# Side-chain swaps in a nanobody against S-ribosylhomocysteine lyase

The nanobody covers a mostly helical surface near the C-terminus of S-ribosylhomocysteine lyase from Pseudomonadota. Charged side chains lie there beside leucine, methionine, histidine and phenylalanine, and all three of the binder's CDR loops reach the target.

Target sequence: MTKTANDLSSLGWELDSMGELDHRLVKAPYIRLSSEKRGAQGDCVYVFDLRITQPNTSYMSTIQIHSLEHLFLAGFREHLPDSFISVAPMGCQTGFYLILLNEARARVVQKIYKKILTQILSMSEIPYANDKDCGQFTHHNIKEAQKIAKMLLHFESEWLGVFGVAA

Starting nanobody: DVQLVESGGGLVQPGGSLRLSCAASGDIFRRSLMGWYRQAPGKQRELVATITKSGTTDYADSVKGRFTISRDNAKNTVYLQMNSLRPEDTAVYYCNAELFLGVNDSLHYWGQGTLVTVSS

Here is the predicted structure of the unmutated complex.
């Protein structure tokens, strides 16, 4: 079956937000379903953009990205254990790719993202920040991650709106 | 044109309660992370509580379980309910509106402060 507008909308995503994106037309922060791959046995891998900063306008520092990466790894692993594959920073430093198995519903991703970000506000440590589990274990800052989490939560009601004009 | 006006401070005994109010201009109120900060004599200003435009709250550890931040969108007002007050809560309390311009860039608007004194 080919993907149609009804399929994307029934999952709760904005029309025309999947696939190749003109970065001049988006308004950060947002979440979108960016791609999917269905295997021959019926399982489907879904990739989501967790966009945080406005493309071509600003970007996160390496400490900010690294701190959030650890927090998102721990959070999505905890809250979506059966679906979570990975979360990885975008090379442009404006967001993350989230990769899930067999879970594509916007409401689920949105609720879990909110739960994780809310938990970050009350944490005092970055998970996995040791020389066994991390390649640069002192390159973290929980306060920087909390600053970004608070900003993301402030824009919570706008996350599923990918397209817009910067004000 | 941004104005934040605090009220509700005063003298209260330990264990008592106060409710602070901060009235803000409507455009700033609706767009901002609203918050309360406090500054005791000889100390740096510290965050007490924040509330996002969608209602998500965050509290300093020293006030969790005793203070509650809330907002009334019809009145463009943010509140701080302070219960079980302690002498160390004595400070000038400042209302803050933070307007996000980006992850590393914000504008902060401050009220003039309201004094809370907790003393027996």
């Amino acid at each position: 079956m080919t993907k149609t507008a009804n399929d994307l909308s029934s999952l709760g995503w904005e029309l025309d937000s999947m696939g190749e994106l003109d970065h001049r037309l988006v308004k950060a922060p947002y979440i979108r379903l960016s791609s999917e791959k269905r295997g021959a046995q019926g399982d489907c891998v879904y990739v989501f953009d967790l966009r945080i900063t406005q493309p071509n306008t600003s970007y996160m520092s390496t400490i900010q990205i690294h701190s959030l990466e650890h927090l998102f790894l721990a959070g999505f692993r905890e809250h979506l254990p059966d679906s979570f594959i990975s979360v990885a920073p975008m090379g442009c430093q404006t967001g993350f790719y989230l990769i899930l198995l067999n879970e594509a519903r916007a409401r689920v991703v949105q609720k879990i993202y909110k739960k994780i970000l809310t938990q970050i506000l009350s944490m005092s440590e970055i998970p996995y920040a040791n020389d066994k589990d991390c390649g640069q274990f002192t390159h973290h800052n929980i306060k920087e991650a909390q600053k970004i989490a608070k900003m993301l939560l402030h824009f919570e009601s706008e996350w599923l709106g990918v397209f817009g004009v910067a004000a | 044109d941004v104005q934040l006006v605090e009220s509700g401070g005063g003298l209260v005994q330990p264990g008592g309660s106060l409710r602070l109010s901060c009235a803000a201009s409507g455009d700033i109120f609706r767009r901002s992370l609203m918050g309360w900060y406090r500054q005791a004599p000889g100390k740096q200003r510290e965050l007490v509580a924040t509330i996002t435009k969608s209602g998500t709250t965050d509290y300093a550890d020293s006030v969790k379980g005793r203070f509650t931040i809330s907002r009334d969108n019809a009145k463009n007002t943010v509140y701080l309910q302070m219960n079980s007050l302690r002498p160390e809560d004595t400070a000038v309390y400042y209302c803050n509106a933070e307007l996000f311009l980006g992850v590393n860039d914000s504008l902060h608007y401050w009220g003039q402060g309201t004094l809370v004194t907790v003393s027996s």

Residues are numbered sequentially along each chain, without an antibody numbering scheme. All structures and binding outcomes here come from computation, not measurement. Each candidate is compared with the parent sequence, meaning the best design so far.

## Candidate 1: F100Y

Problem: The binder's Phe100, in CDR3, rests against target Met151, His154 and Phe155. What happens when tyrosine adds a hydroxyl to the ring?

Solution: The candidate ranks higher and becomes the parent sequence. Tyr100 touches the same residues, so the contacts do not explain the gain. The hydroxyl may suit a partly exposed edge of the patch.

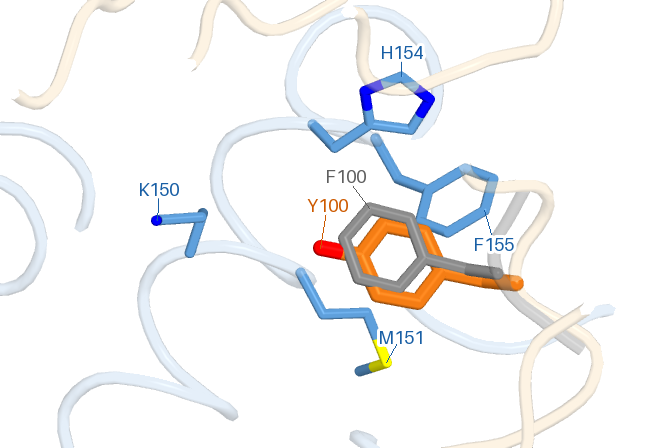
F100Y is shown beside target Lys150, Met151, His154 and Phe155, with the old side chain gray, the new one orange and target residues blue. In every panel, a dashed line is a polar contact in that particular model; the text follows the consensus of the predictions, so the two can differ.

## Candidate 2: L33F

Problem: In CDR1, the binder's Leu33 lies against target Lys150. How does a larger, aromatic side chain fare?

Solution: It ranks far lower, and the model finds no reliable placement for the binder. A rigid ring may crowd this spot, though there are no contacts to confirm that.

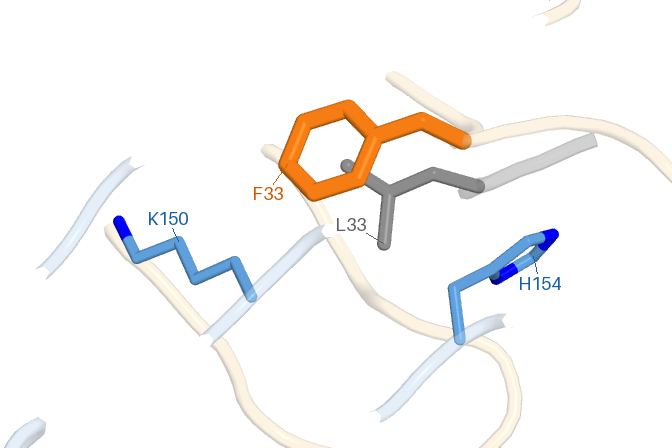
L33F is shown with target Lys150 and His154.

## Candidate 3: L33A

Problem: Alanine trims the binder's Leu33, which touches target Lys150, to a methyl group. What follows?

Solution: This swap also ranks far lower, with no trustworthy complex. Since both a larger and a smaller residue lose, the position probably needs something close to leucine's size and shape.

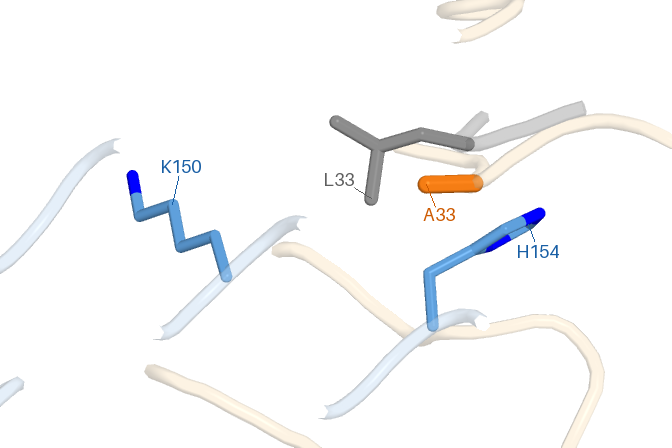
L33A appears beside target Lys150 and His154.

## Candidate 4: D58E

Problem: The binder's Asp58, in CDR2, leans on target Lys150 and forms a salt bridge with it. What does the same charge do on a longer side chain?

Solution: The candidate is predicted to bind much more weakly. Glu58 keeps the salt bridge but loses the packing, and binder Thr50 loses its hydrogen bond to Lys150. The extra methylene may disturb the arrangement around the lysine.

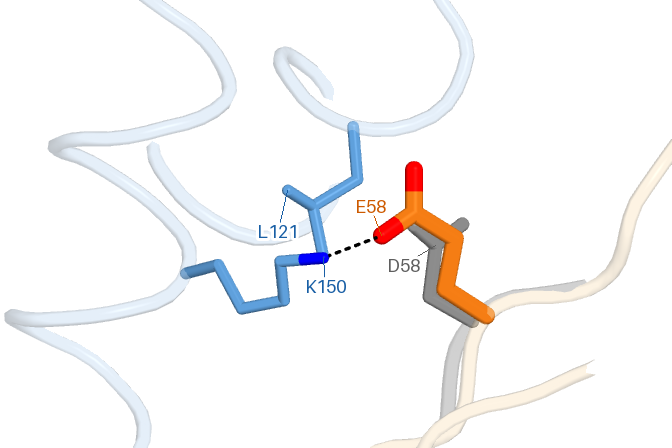
D58E is drawn with target Leu121 and Lys150.

## Candidate 5: Y100W

Problem: The binder's Tyr100 sits on target Met151, His154 and Phe155. How does tryptophan's double ring compare?

Solution: Predicted binding is far worse. Trp100 keeps Met151 and His154 and reaches Lys150, but leaves Phe155. The wider ring apparently cannot settle where a single ring does.

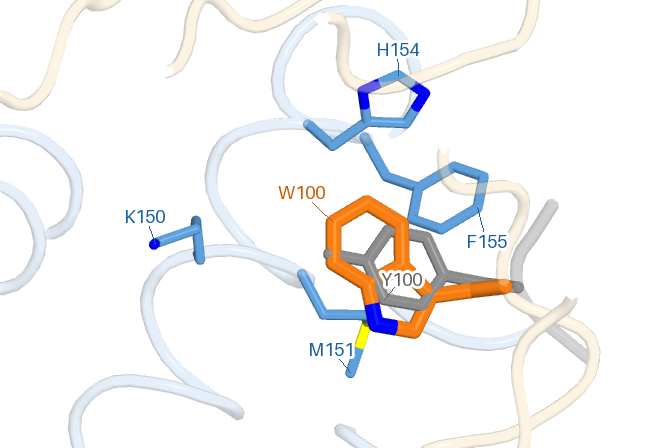
Y100W is shown among target Lys150, Met151, His154 and Phe155.

## Candidate 6: S32N

Problem: Ser32, in the binder's CDR1, only grazes target His154. What does a longer polar side chain change?

Solution: The candidate ranks lower. Asn32 makes equally marginal contact with His154, so the interface offers no clear explanation.

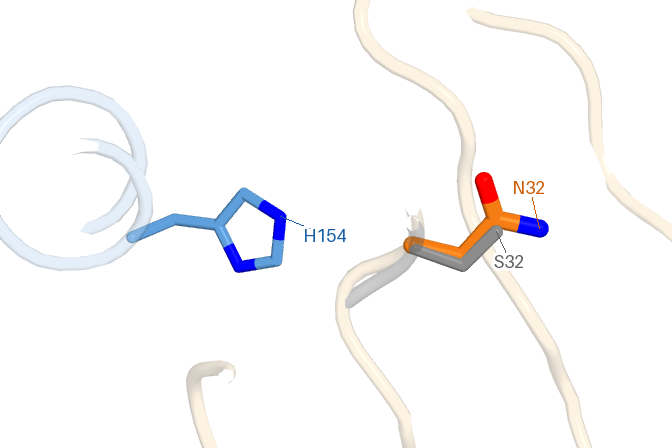
S32N is shown next to target His154.

## Candidate 7: T52L

Problem: The binder's Thr52, in CDR2, nestles against target Leu153 and His154. What is the effect of a larger, hydrophobic leucine?

Solution: The swap is predicted to bind much worse. Leu52 keeps both contacts, but binder Leu33 and Thr50 lose their hold on target Lys150, and binder Lys53 loses its backbone hydrogen bond to His154. The added bulk plausibly pushes these neighbors away from the helix.

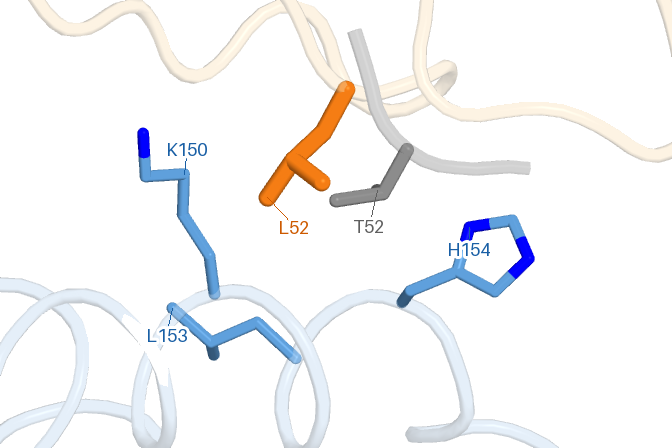
T52L is drawn with target Lys150, Leu153 and His154.

## Candidate 8: D58V

Problem: Valine removes the charge with which the binder's Asp58 pairs with target Lys150. How does the design respond?

Solution: It ranks far lower. Val58 touches target Leu121 instead, and binder Glu98 takes up a salt bridge with Lys150, but binder Thr50 again loses its hydrogen bond. Both swaps at position 58 break that bond, suggesting that Asp58 and Thr50 hold the lysine together in this parent sequence.

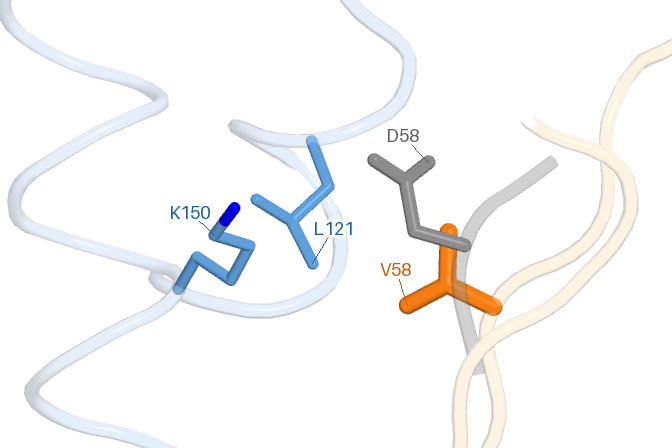
D58V appears with target Leu121 and Lys150.

## Candidate 9: V103P

Problem: In the parent sequence, CDR3's Val103 contacts target Thr53, Ile148 and Met151. What happens with proline?

Solution: Binding is predicted to be weaker. Pro103 retains Thr53 and Met151 but lets go of Ile148. Its ring restricts the backbone and probably fills this largely nonpolar patch less well than branched valine.

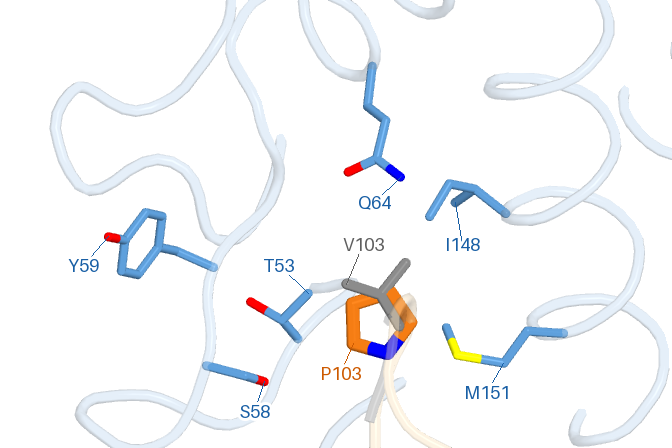
V103P is shown with nearby target residues, including Thr53, Ile148 and Met151.

## Candidate 10: N104F

Problem: The binder's Asn104, in CDR3, hydrogen-bonds to target Gln64 and Lys147. How does a nonpolar ring compare with the amide?

Solution: This candidate ranks lower. Phe104 lies against target Thr53, Met60, Gln64 and Ile148, but the hydrogen bonds disappear and binder Val103 loses Ile148. The new packing apparently does not repay those losses.

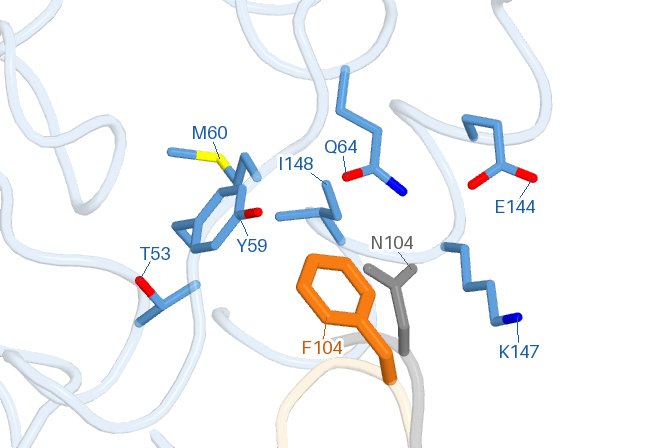
N104F is shown among target residues including Thr53, Met60, Gln64, Lys147 and Ile148.

## Candidate 11: T56N

Problem: Thr56, in the binder's CDR2, just brushes target Leu121, Leu153 and Glu156. What does asparagine do here?

Solution: It is predicted to bind worse. Asn56 rests on Leu153 and hydrogen-bonds to both that residue's backbone and Glu156, while binder Ser54 loses its own bond to Glu156. The new bonds may come at the expense of a better existing one, though the contacts do not settle this.

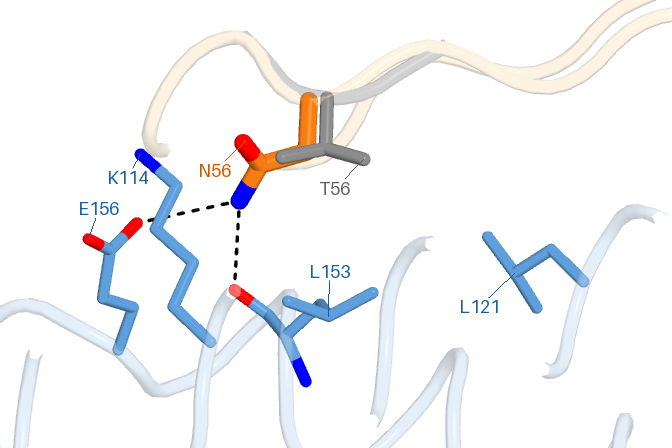
T56N is drawn with target Lys114, Leu121, Leu153 and Glu156.

## Candidate 12: Y100E

Problem: Glutamate puts a negative charge where the binder's Tyr100 meets target Met151, His154 and Phe155. How does it rank?

Solution: It ranks far lower, and no dependable binding pose emerges. A carboxylate is probably costly to bury against this largely nonpolar patch, and it offers no flat ring for packing.

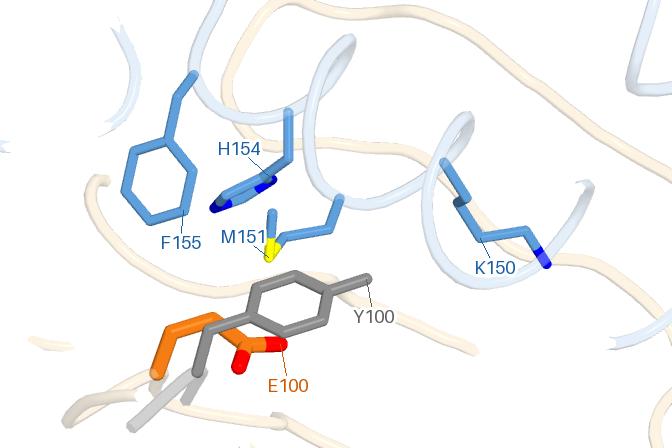
Y100E is laid onto the parent sequence's pose beside target Lys150, Met151, His154 and Phe155.

## Candidate 13: T52A

Problem: Alanine shortens the binder's Thr52, which touches target Leu153 and His154, and removes its hydroxyl. What is the result?

Solution: Much weaker binding is predicted. Ala52 keeps His154 but loses Leu153, and binder Ser54 no longer bonds to target Glu156. Taken with T52L, this suggests that threonine's size, and perhaps its hydroxyl, helps seat CDR2.

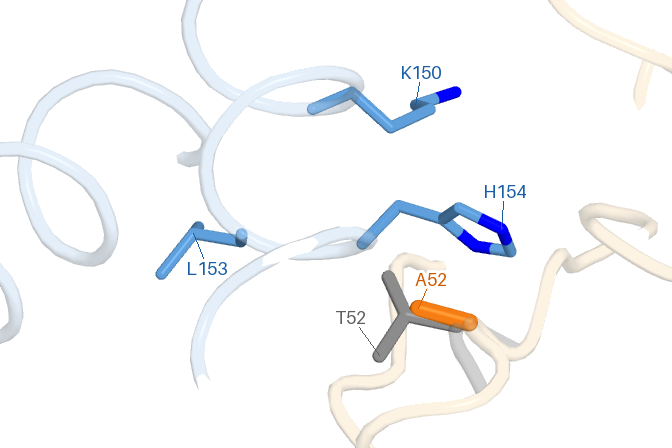
T52A is shown with target Lys150, Leu153 and His154.

## Candidate 14: Y100G

Problem: Glycine removes the binder's Tyr100 side chain from target Met151, His154 and Phe155 altogether. How does the candidate fare?

Solution: It ranks far lower and cannot be placed on the target with confidence. Glycine probably leaves the patch uncovered and loosens CDR3. Together, the swaps here point to a single aromatic ring as the best fit.

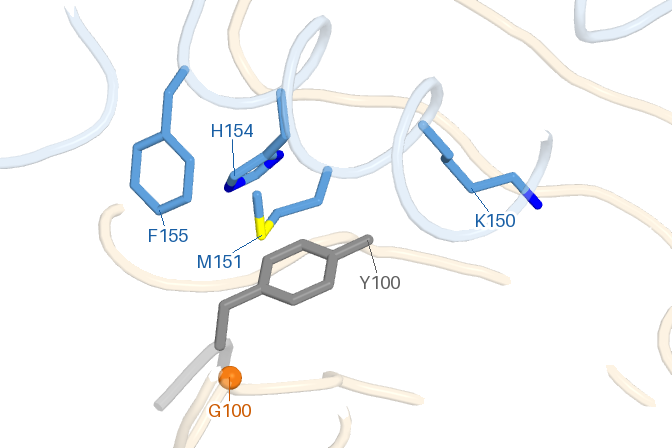
Y100G is overlaid on the parent sequence's pose with target Lys150, Met151, His154 and Phe155.

## Candidate 15: T50W

Problem: The binder's Thr50, in CDR2, hydrogen-bonds to target Lys150. What happens when a large indole ring takes its place?

Solution: The candidate is predicted to bind more tightly and becomes the parent sequence. Trp50 lies against target Leu121 and Lys150. Binder Asp58 gives up its packing and salt bridge with Lys150, binder Glu98 pairs with the lysine instead, and binder Leu33 gains contact with target His154.

The ring probably shelters the leucine and the lysine's hydrocarbon stem while Glu98 meets the charge. The Glu98 bridge also appears with D58V, so it is unlikely to explain the gain alone.

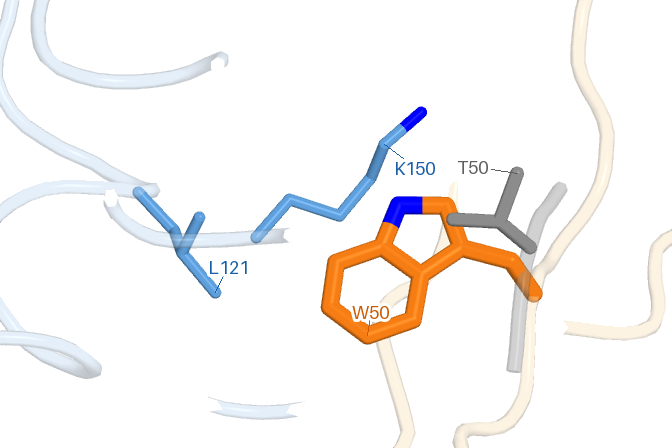
T50W is shown beside target Leu121 and Lys150.

## The resulting design: T50W+F100Y

The best design overall carries T50W+F100Y. It ranks higher than the starting nanobody, and its interface is modelled with confidence.

Final sequence: DVQLVESGGGLVQPGGSLRLSCAASGDIFRRSLMGWYRQAPGKQRELVAWITKSGTTDYADSVKGRFTISRDNAKNTVYLQMNSLRPEDTAVYYCNAELYLGVNDSLHYWGQGTLVTVSS

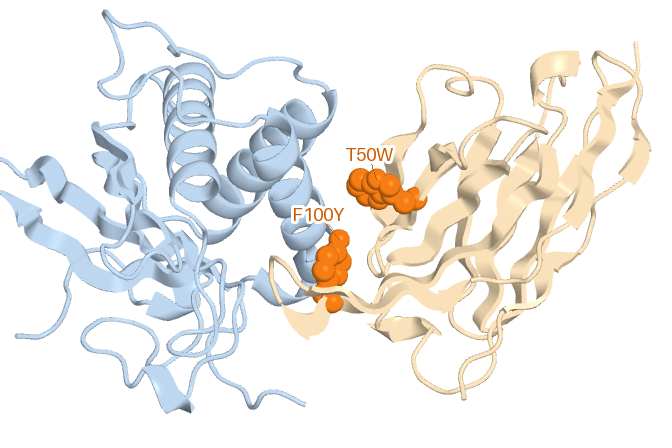
The whole final complex is shown with the target pale blue, the binder pale orange and the side chains that differ from the start as orange spheres.

## What this target wants from a binder

The predictions favor close coverage of the target helix from Lys147 to Glu158. Its Met151, His154 and Phe155 patch takes a single aromatic ring at binder position 100, with tyrosine ahead of phenylalanine. Tryptophan, glutamate and glycine all rank far lower there.

Target Lys150 appears to want both nonpolar cover and a charge partner. Binder Trp50 and Leu33 supply the cover, with Trp50 also reaching target Leu121, and binder Glu98 supplies the charge. Asp58 is the favored residue at binder position 58, although its alternatives are tested only alongside Thr50.

Elsewhere on the binder, the predictions favor compact Thr52 against target Leu153 and His154, branched Val103 against target Thr53, Ile148 and Met151, and polar Asn104 toward target Gln64 and Lys147. Binder Arg31 and Lys53 make backbone hydrogen bonds to target His154, Lys53 pairs with target Glu158, and binder Ser54 and Thr56 bond to target Glu156. Positions 31, 53, 54 and 98 are never swapped, so their preferences remain open.

On the binder, the predictions argue against resizing Leu33 or Thr52, placing asparagine at 32 or 56, using proline at 103, or trading Asn104's hydrogen bonds for bulk. New contacts are best judged together with the neighboring ones they displace.